# Designing a minibinder against phosphodiesterase subunit delta

The starting design is a helical, 68-residue minibinder modelled against retinal rod rhodopsin-sensitive cGMP 3',5'-cyclic phosphodiesterase subunit delta.

Target sequence: SQESLDCRWCEDKGVENWMNLRDAESGKVLWQGTDDLSMPEVEHEARVPKKILKCKAVSRELNFSSAEQMEKFRLEQKVYFKGQCLEEWFFEFGFVIPNSTNTWQSLIEAAPESQMMPANVLTGNVVIETKFYDDELLVSTSKVRLFYV

Starting binder: GPSLAEVLADPELRRALRVYRRKLREAGGNEDDEAVMDAFAEAFNYLFDEYGLTVPEIARYQKELFDQ

The two are predicted to dock like this:
């Protein structure tokens, strides 16, 4: 079933330990979180500063651990606005050493049409769906609802 | 879906766009002004919710809808 497939990340003791979001141009940290946003079965919430919407690009640093080896760890992320998929992003980490903790830096660039949307249109209406894969094997799905504050 | 002409003829949308343009003038063109952003959101959400336009469709018509 879907539930048994969604537990593979948990069985492998996969965890997101912390995450930073930085303005890619200045390097300034705009948001930090220590909640494990990878946990399935709950819609997480994140409160990010409105000014992040003015960044041309955001650098994400994601620290994660895994007890089990992964051959090709990667993410597929969909950005939904009121249920409409605005963007889809793909990030590949690669090989994960068993019992490792890793920091993964990714560059996120918003589509031009999404850049017209101010915080008061977006806040509470954006859900980031993240699918965690080892190559073609879906190992978890998580959701985070964004509030721009 | 609806044509641009049909959308621009909608009196509720025209009213919302007039508010947006007035707030933008009052803010000296500052799109980050809170009242400007609120007026923008009202028009944007009307197009999205009432006409079912997608974000790319609204963005494609942005000049005709918001910059006039």
């Amino acid at each position: 079933s879907q539930e048994s497939l969604d537990c593979r990340w948990c069985e492998d003791k996969g965890v997101e330990n912390w995450m930073n979001l930085r303005d890619a141009e200045s390097g300034k940290v705009l948001w930090q979180g220590t909640d494990d946003l990878s946990m399935p079965e709950v819609e997480h919430e994140a409160r990010v500063p409105k000014k992040i919407l003015k960044c041309k690009a955001v650098s994400r640093e994601l620290n994660f651990s895994s007890a089990e080896q992964m051959e090709k760890f990667r993410l597929e992320q969909k950005v939904y606005f009121k249920g409409q998929c605005l963007e889809e992003w793909f990030f590949e980490f690669g090989f994960v050493i068993p019992n490792s903790t890793n920091t993964w830096q990714s560059l996120i660039e918003a589509a031009p049409e999404s850049q017209m949307m101010p915080a008061n249109v977006l806040t509470g209406n954006v859900v980031i769906e993240t699918k965690f894969y080892d190559d073609e094997l879906l190992v978890s799905t998580s959701k985070v609802r964004l509030f721009y504050v | 879906g609806p044509s641009l002409a049909e959308v621009l003829a909608d009196p509720e949308l025209r009213r919302a766009l007039r508010v947006y343009r007035r707030k933008l003038r009052e803010a000296g063109g500052n799109e980050d002004d809170e009242a400007v952003m609120d007026a923008f959101a009202e028009a944007f959400n009307y197009l999205f919710d009432e006409y079912g336009l997608t974000v790319p469709e609204i963005a494609r018509y942005q000049k005709e809808l918001f910059d006039q």

The binder's third and fourth helices lie across a target surface that includes Phe81, Leu86, Met116, Met117, Pro118 and Val121. Binder residues Met37, Phe40, Phe44, Phe48 and Val55 supply nonpolar contacts, while its Asp32 and Asp49 form salt bridges with the target's Lys54 and Lys82, respectively.

All structures and effects described here are computed predictions, unverified by measurement. Each step makes substitutions in the best binder so far, called the parent, and is compared with it.

## Step 1

Does Met37→Gln/Phe40→Tyr disrupt the binder's association with the target?

Yes, association is predicted to suffer. In helix 3, Met37 rests against the target's Pro118 and Asn120 and makes a backbone hydrogen bond to Asn120. Gln37 keeps only the Pro118 contact. Tyr40 retains the phenylalanine's packing and adds a hydrogen bond to the backbone of target Met116, although the binder's Gln62 loses touch with that residue. The lost Asn120 contacts may outweigh the new bond. The starting design remains the parent.

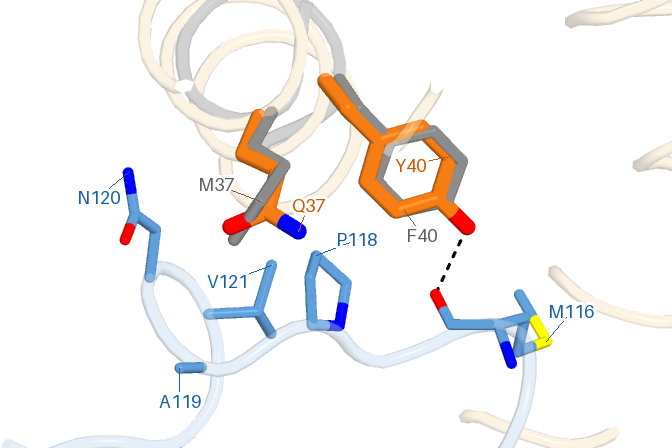
The binder's Met37→Gln/Phe40→Tyr beside target Met116, Pro118, Asn120 and Val121, with old side chains gray, new ones orange and target residues blue. Dashes in these pictures mark polar contacts in a single prediction; the text follows the consensus of the predictions, so the two can differ.

## Step 2

Consider Asp32→Glu/Phe44→Tyr. Does it raise, lower, or preserve binding to the target?

It lowers predicted binding. Glu32, in a loop, keeps the salt bridge to target Lys54. Tyr44 still touches the target's Phe81, Met117 and Val121 but loses Met116, and the binder's Met37 and Phe40 also shed contacts while its Ala41 and Ala59 gain some. A hydroxyl may fit poorly in such nonpolar surroundings. Neither substitution is kept.

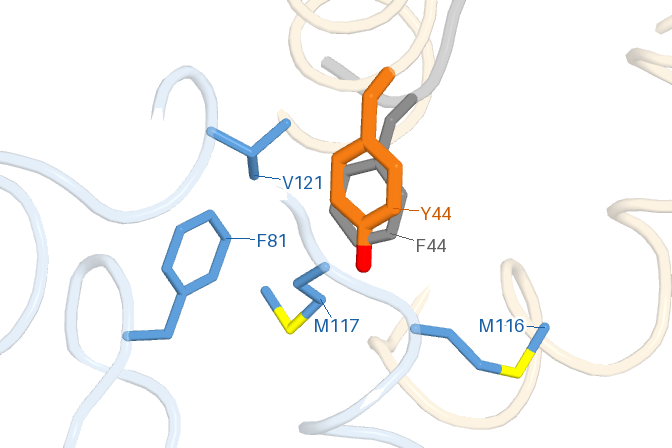
The binder's Phe44→Tyr with target Phe81, Met116, Met117 and Val121.

## Step 3

If the parent acquires Met37→Val/Leu53→Glu, which direction would binding move?

Sharply downward, most likely. The model finds no reliable bound arrangement. Valine is shorter than methionine and less suited to a helix, so it may fail to reach the target's Pro118 and Asn120. Leu53 has no stable target contact, but a charge there could unsettle the binder's own fold. The parent stands.

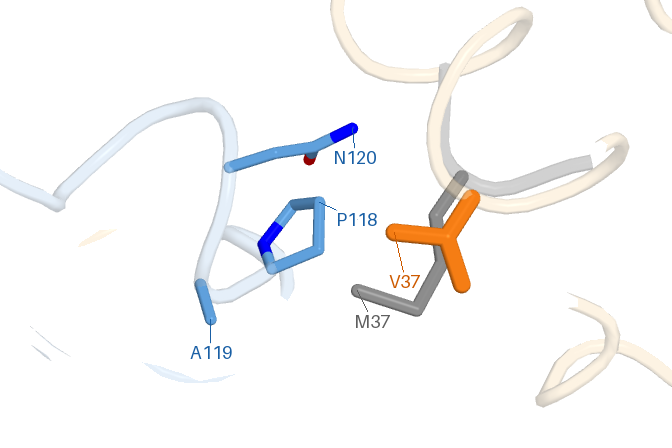
The binder's Met37→Val, laid onto the parent's pose, with target Pro118, Ala119 and Asn120.

## Step 4

Is Met37→His/Ile58→Met likely to strengthen binding?

No, it probably weakens it greatly, and the binder's placement becomes uncertain. Histidine puts a rigid, polar ring where flexible methionine lay against the target's Pro118 and Asn120. Ile58, in helix 4, only grazes target Met116. With position 37 altered in three losing steps, methionine seems preferred, though each step includes a second change. Both substitutions are dropped.

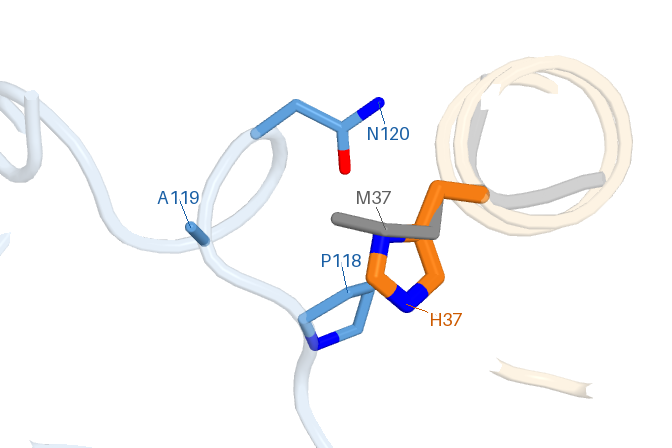
The binder's Met37→His with target Pro118, Ala119 and Asn120.

## Step 5

Does Phe44→Tyr/Phe48→Tyr disrupt association with the target?

Yes, severe disruption is predicted, with no dependable pose left. These rings sit a turn apart on helix 3 and both touch the target's Phe81, with Phe48 also meeting its Lys82. Adding a hydroxyl to each may crowd the patch or bury polar groups without partners. The parent is unchanged.

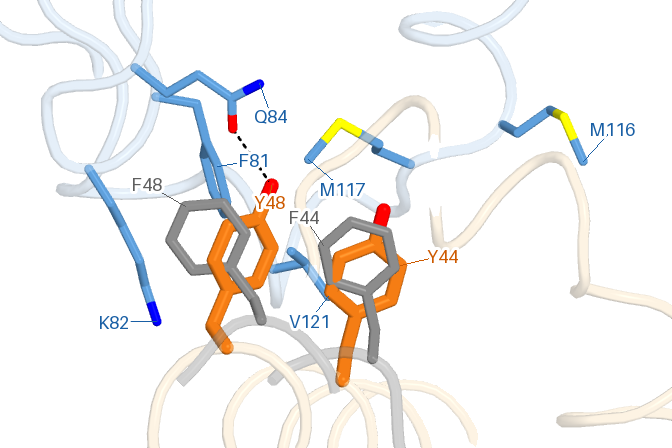
The binder's Phe44→Tyr/Phe48→Tyr with target Phe81, Lys82, Gln84, Met116, Met117 and Val121.

## Step 6

Consider Ala59→Pro/Gln62→Met. Is binding raised, lowered, or preserved?

Lowered, according to the prediction. Position 59 trades the target's Glu113 for Met116, while Met62 lacks the glutamine's contact with Met116. The binder's Phe40 and Phe44 also lose Met116, and its Met37 loses the backbone hydrogen bond. Proline may distort helix 4 and shift the whole interface. The pair is discarded.

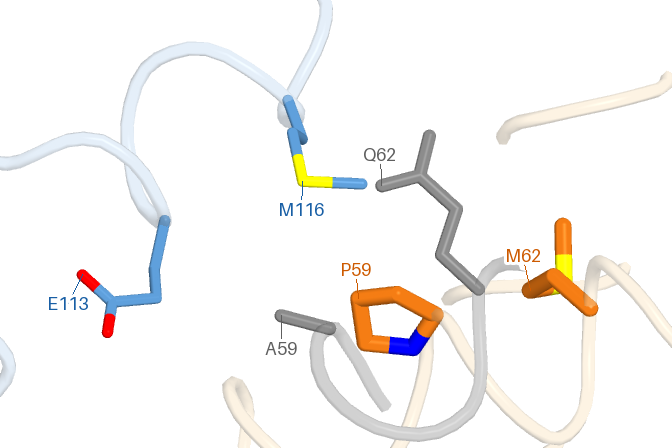
The binder's Ala59→Pro/Gln62→Met with target Glu113 and Met116.

## Step 7

Suppose the parent acquires Ala41→Tyr/Ala59→Leu. Which way would binding move?

Far downward, most likely. No convincing complex emerges. Ala41 just brushes the target's Asn120 and Val121, and Ala59 sits against its Glu113. Both substitutions add bulk facing the target, so one or both may prop the surfaces apart. The alanines stay.

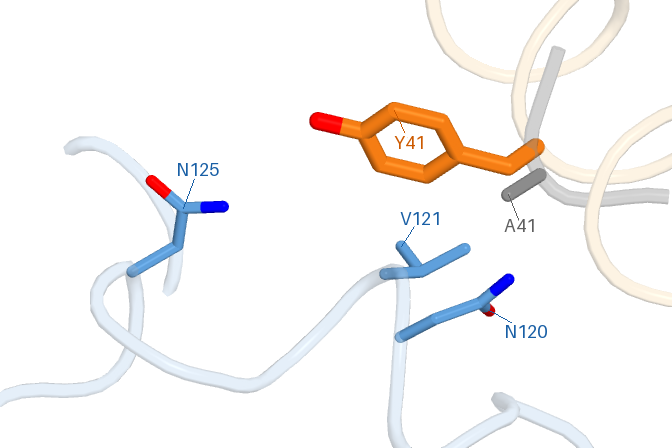
The binder's Ala41→Tyr with target Asn120, Val121 and Asn125.

## Step 8

Is Asp38→Asn/Pro56→Phe likely to strengthen binding?

Yes, a gain is predicted. Asn38 preserves the aspartate's hydrogen bond to target Asn120. Pro56, early in helix 4, hardly reaches the target's Gln84 and Glu113, whereas Phe56 lies against its Leu86 and Glu113. The neighboring binder residue Val55 also gains packing with Gln84. Covering more nonpolar surface is a plausible explanation, though removing the charge at 38 could contribute. This variant becomes the parent.

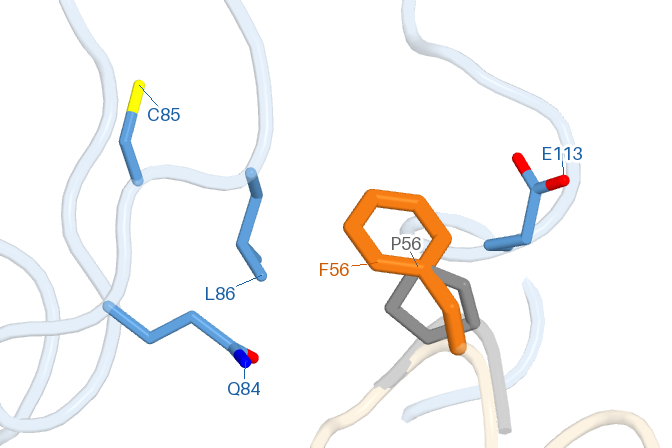
The binder's Pro56→Phe with target Gln84, Cys85, Leu86 and Glu113.

## Step 9

Does Leu13→Ile/Asp32→Glu disrupt the binder's association with the target?

No, association is predicted to improve greatly. Position 13, in helix 2, has no lasting target contact either way, and Glu32 maintains the bridge to target Lys54. Elsewhere, the binder's Phe48 gains the target's Gln84 while its Met37 loses Pro118. These shifts do not explain so large a gain. Glu32 also appears in step 2, so it does not guarantee improvement. Both substitutions carry forward.

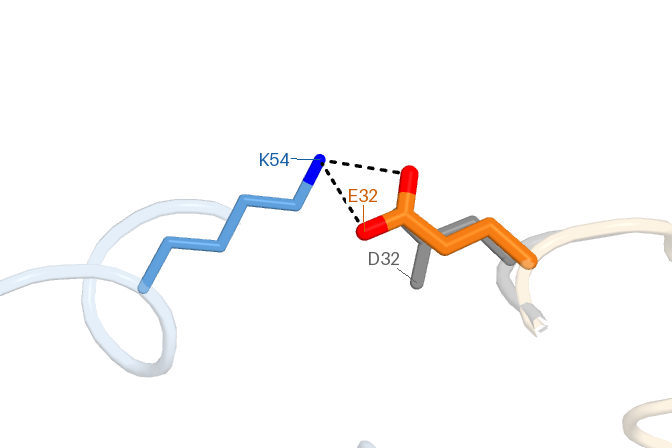
The binder's Asp32→Glu with target Lys54.

## Step 10

Consider Met37→Gln/Phe44→Tyr. Does it raise, lower, or preserve binding?

It lowers predicted binding substantially. Gln37 keeps the backbone hydrogen bond to target Asn120 but gives up the methionine's packing against it. Tyr44 again loses target Met116. Both changes make a nonpolar side chain more polar, which this surface seems to disfavor. The step 9 design remains the parent.

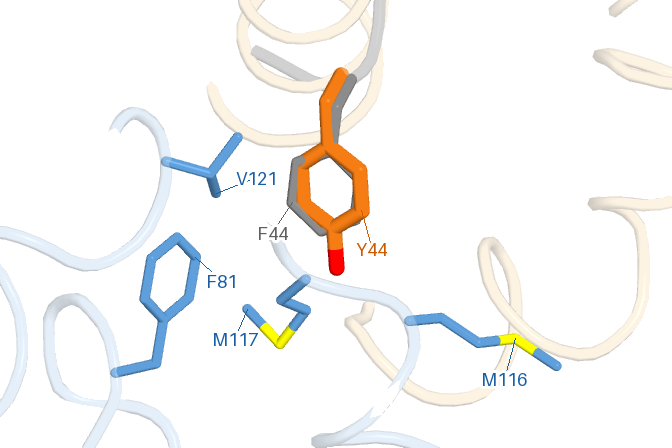
The binder's Phe44→Tyr with target Phe81, Met116, Met117 and Val121.

## Step 11

If the parent acquires Phe44→Tyr/Leu65→Ile, where would binding go?

Downward, most likely. Neither side chain at 65, in helix 4, engages the target consistently, while Tyr44 once more lacks the contact with target Met116. This points toward the tyrosine as a liability. The larger drop in step 10, from the same parent, suggests that Gln37 adds a cost of its own. Neither change is retained.

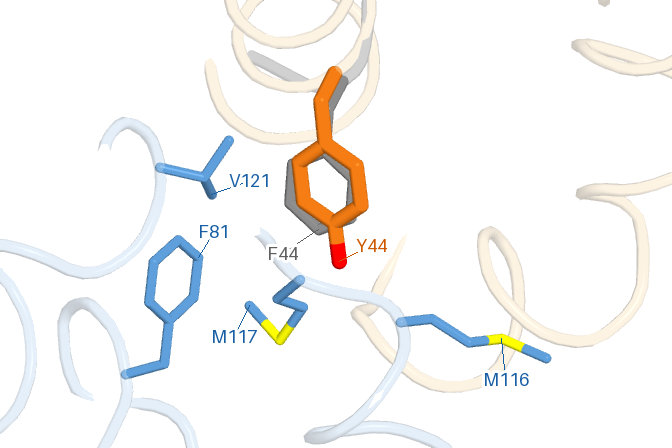
The binder's Phe44→Tyr beside target Phe81, Met116, Met117 and Val121.

## Step 12

Is Phe44→Glu/Val55→Asn likely to strengthen binding?

No, it probably weakens it drastically, and the model cannot settle on a pose. Phe44 and Val55 approach the target's Phe81 and Met117 from different helices, and Val55 also covers its Leu86. A carboxylate and an amide would have to shed water to enter this oily patch, probably with little in return. The parent stays.

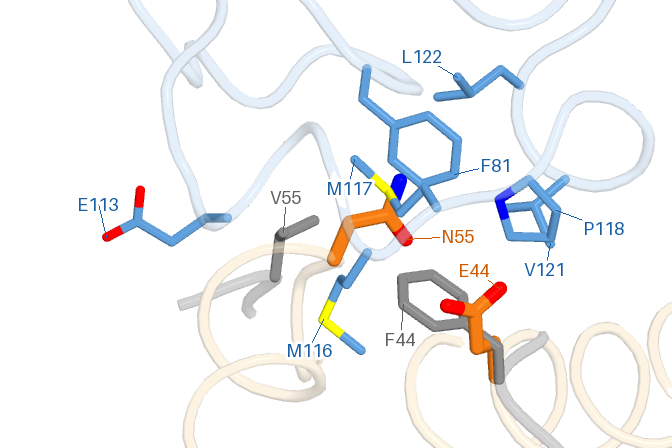
The binder's Phe44→Glu/Val55→Asn, laid onto the parent's pose, with target Phe81, Met116, Met117, Val121 and nearby residues.

## Step 13

Does Phe40→Leu/Phe44→Trp disrupt association?

Yes, heavy disruption is expected, with no trustworthy placement. Leucine removes the flat ring lying on the target's Pro118, and tryptophan may be too large for the space among its Phe81, Met116, Met117 and Val121. Both replacements are hydrophobic, so shape appears to matter too. Neither is kept.

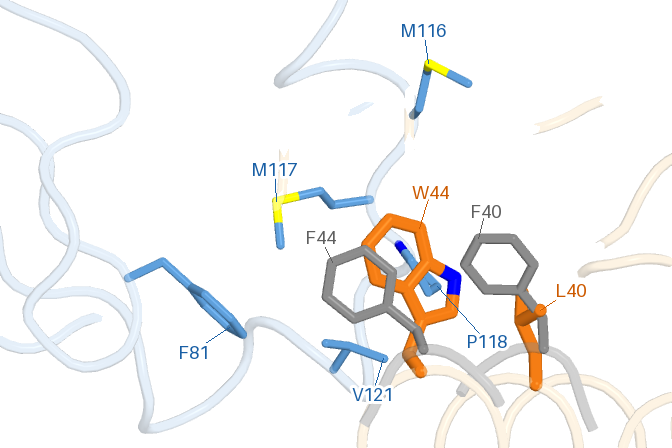
The binder's Phe40→Leu/Phe44→Trp with target Phe81, Met116, Met117, Pro118 and Val121.

## Step 14

Consider Phe48→Gln/Phe56→Tyr. Does binding rise, fall, or hold?

It falls steeply in the prediction, and the bound arrangement is unresolved. Gln48 removes the ring that spans the target's Phe81, Lys82 and Gln84. Tyr56 adds a hydroxyl to the ring touching its Leu86 and Glu113. The first change is chemically larger, but their effects cannot be separated. The parent is unchanged.

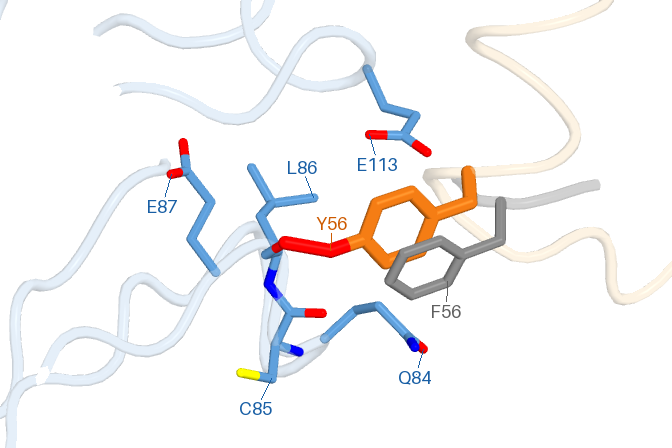
The binder's Phe56→Tyr with target Gln84, Cys85, Leu86, Glu87 and Glu113.

## Step 15

Were the parent to acquire Ala41→Gln/Phe48→Trp, which direction would binding move?

Strongly downward, most likely. Again no reliable pose is found. Gln41 lengthens a side chain facing the target's Asn120 and Val121, while Trp48 enlarges the ring against its Phe81, Lys82 and Gln84. As in step 7, crowding is a reasonable guess. Both substitutions are dropped.

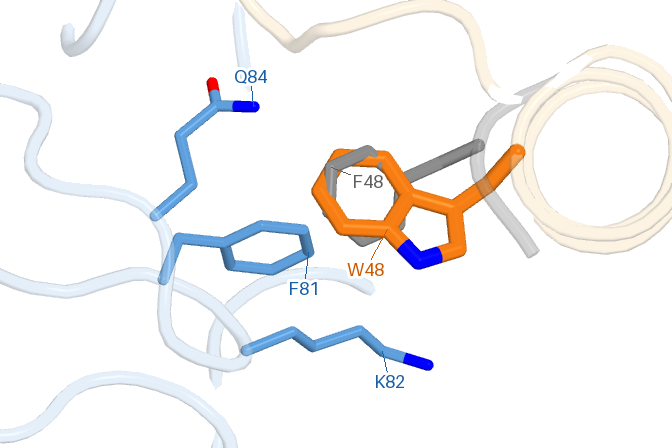
The binder's Phe48→Trp with target Phe81, Lys82 and Gln84.

## Step 16

Is Phe48→Ala/Asp49→Lys likely to strengthen binding?

No, it probably weakens it severely, leaving the complex poorly defined. Alanine strips away the aromatic surface at 48, and Lys49 replaces the salt-bridge partner of target Lys82 with a like charge. Lost packing and repulsion could each contribute. The parent stands.

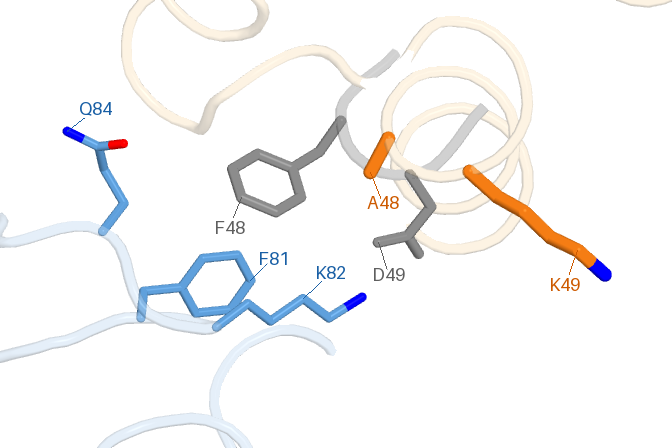
The binder's Phe48→Ala/Asp49→Lys with target Phe81, Lys82 and Gln84.

## Step 17

Does Glu32→Asn/Ala59→Thr disrupt association with the target?

Yes, and the predicted loss is large. Neutral Asn32 cannot form the salt bridge and only skims target Lys54. Thr59 keeps the target's Glu113 and adds Met116, though its branched side chain is less comfortable in a helix. The missing charge pair is the most visible explanation, without being isolated. Neither substitution carries forward.

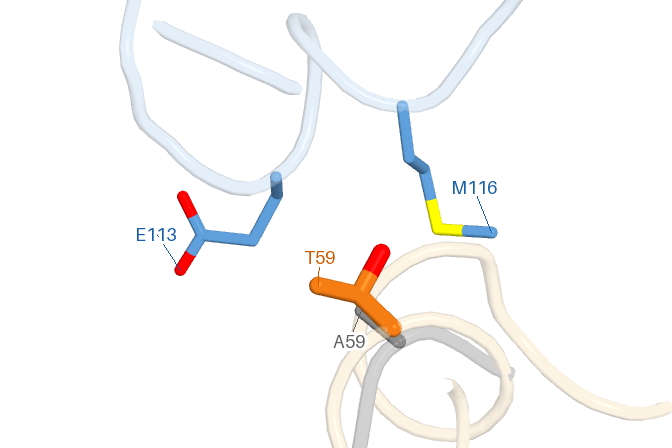
The binder's Ala59→Thr with target Glu113 and Met116.

## Step 18

Consider Phe40→Tyr/Gln62→His. Does it raise, lower, or preserve binding to the target?

It raises predicted binding. Tyr40 stays on the target's Pro118 and adds a hydrogen bond to the backbone of Met116. His62 preserves the glutamine's contact with Met116, and the binder's Ala59 now touches it too. This hydroxyl has a partner, which may be why it suits the site. Tyr40 makes the same bond in step 1, but alongside Gln37 and in a different parent, so its individual contribution remains uncertain. Both substitutions are kept.

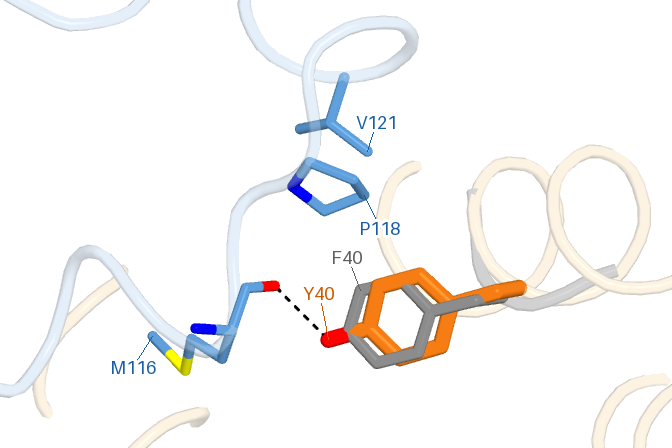
The binder's Phe40→Tyr with target Met116, Pro118 and Val121.

## What the target wants from a binder

The best design overall comes from step 18 and carries Leu13→Ile/Asp32→Glu/Asp38→Asn/Phe40→Tyr/Pro56→Phe/Gln62→His. It has a confidently modelled interface and is predicted to bind far better than the starting design.

Final binder: GPSLAEVLADPEIRRALRVYRRKLREAGGNEEDEAVMNAYAEAFNYLFDEYGLTVFEIARYHKELFDQ

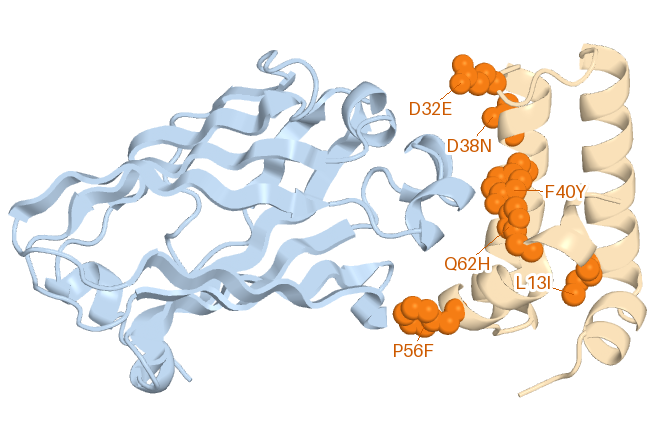
The final complex, with the target pale blue, the binder pale orange and side chains that differ from the start as orange spheres.

The predictions favor a closely fitted nonpolar center: binder Phe44, Phe48 and Val55 around the target's Phe81, with Phe44 and Val55 also covering Met117. Around it, they favor the binder's Met37 against target Asn120, Phe56 on Leu86, Tyr40 on Pro118 with a bond to the Met116 backbone, and His62 beside Met116. Acidic side chains at binder positions 32 and 49 complement the target's Lys54 and Lys82.

Because substitutions come in pairs, these preferences are inferences. The predictions argue against replacing Met37, putting polar, smaller or bulkier side chains at binder positions 44 and 48, making Val55 polar, replacing the small alanines at 41 and 59, or removing either salt bridge.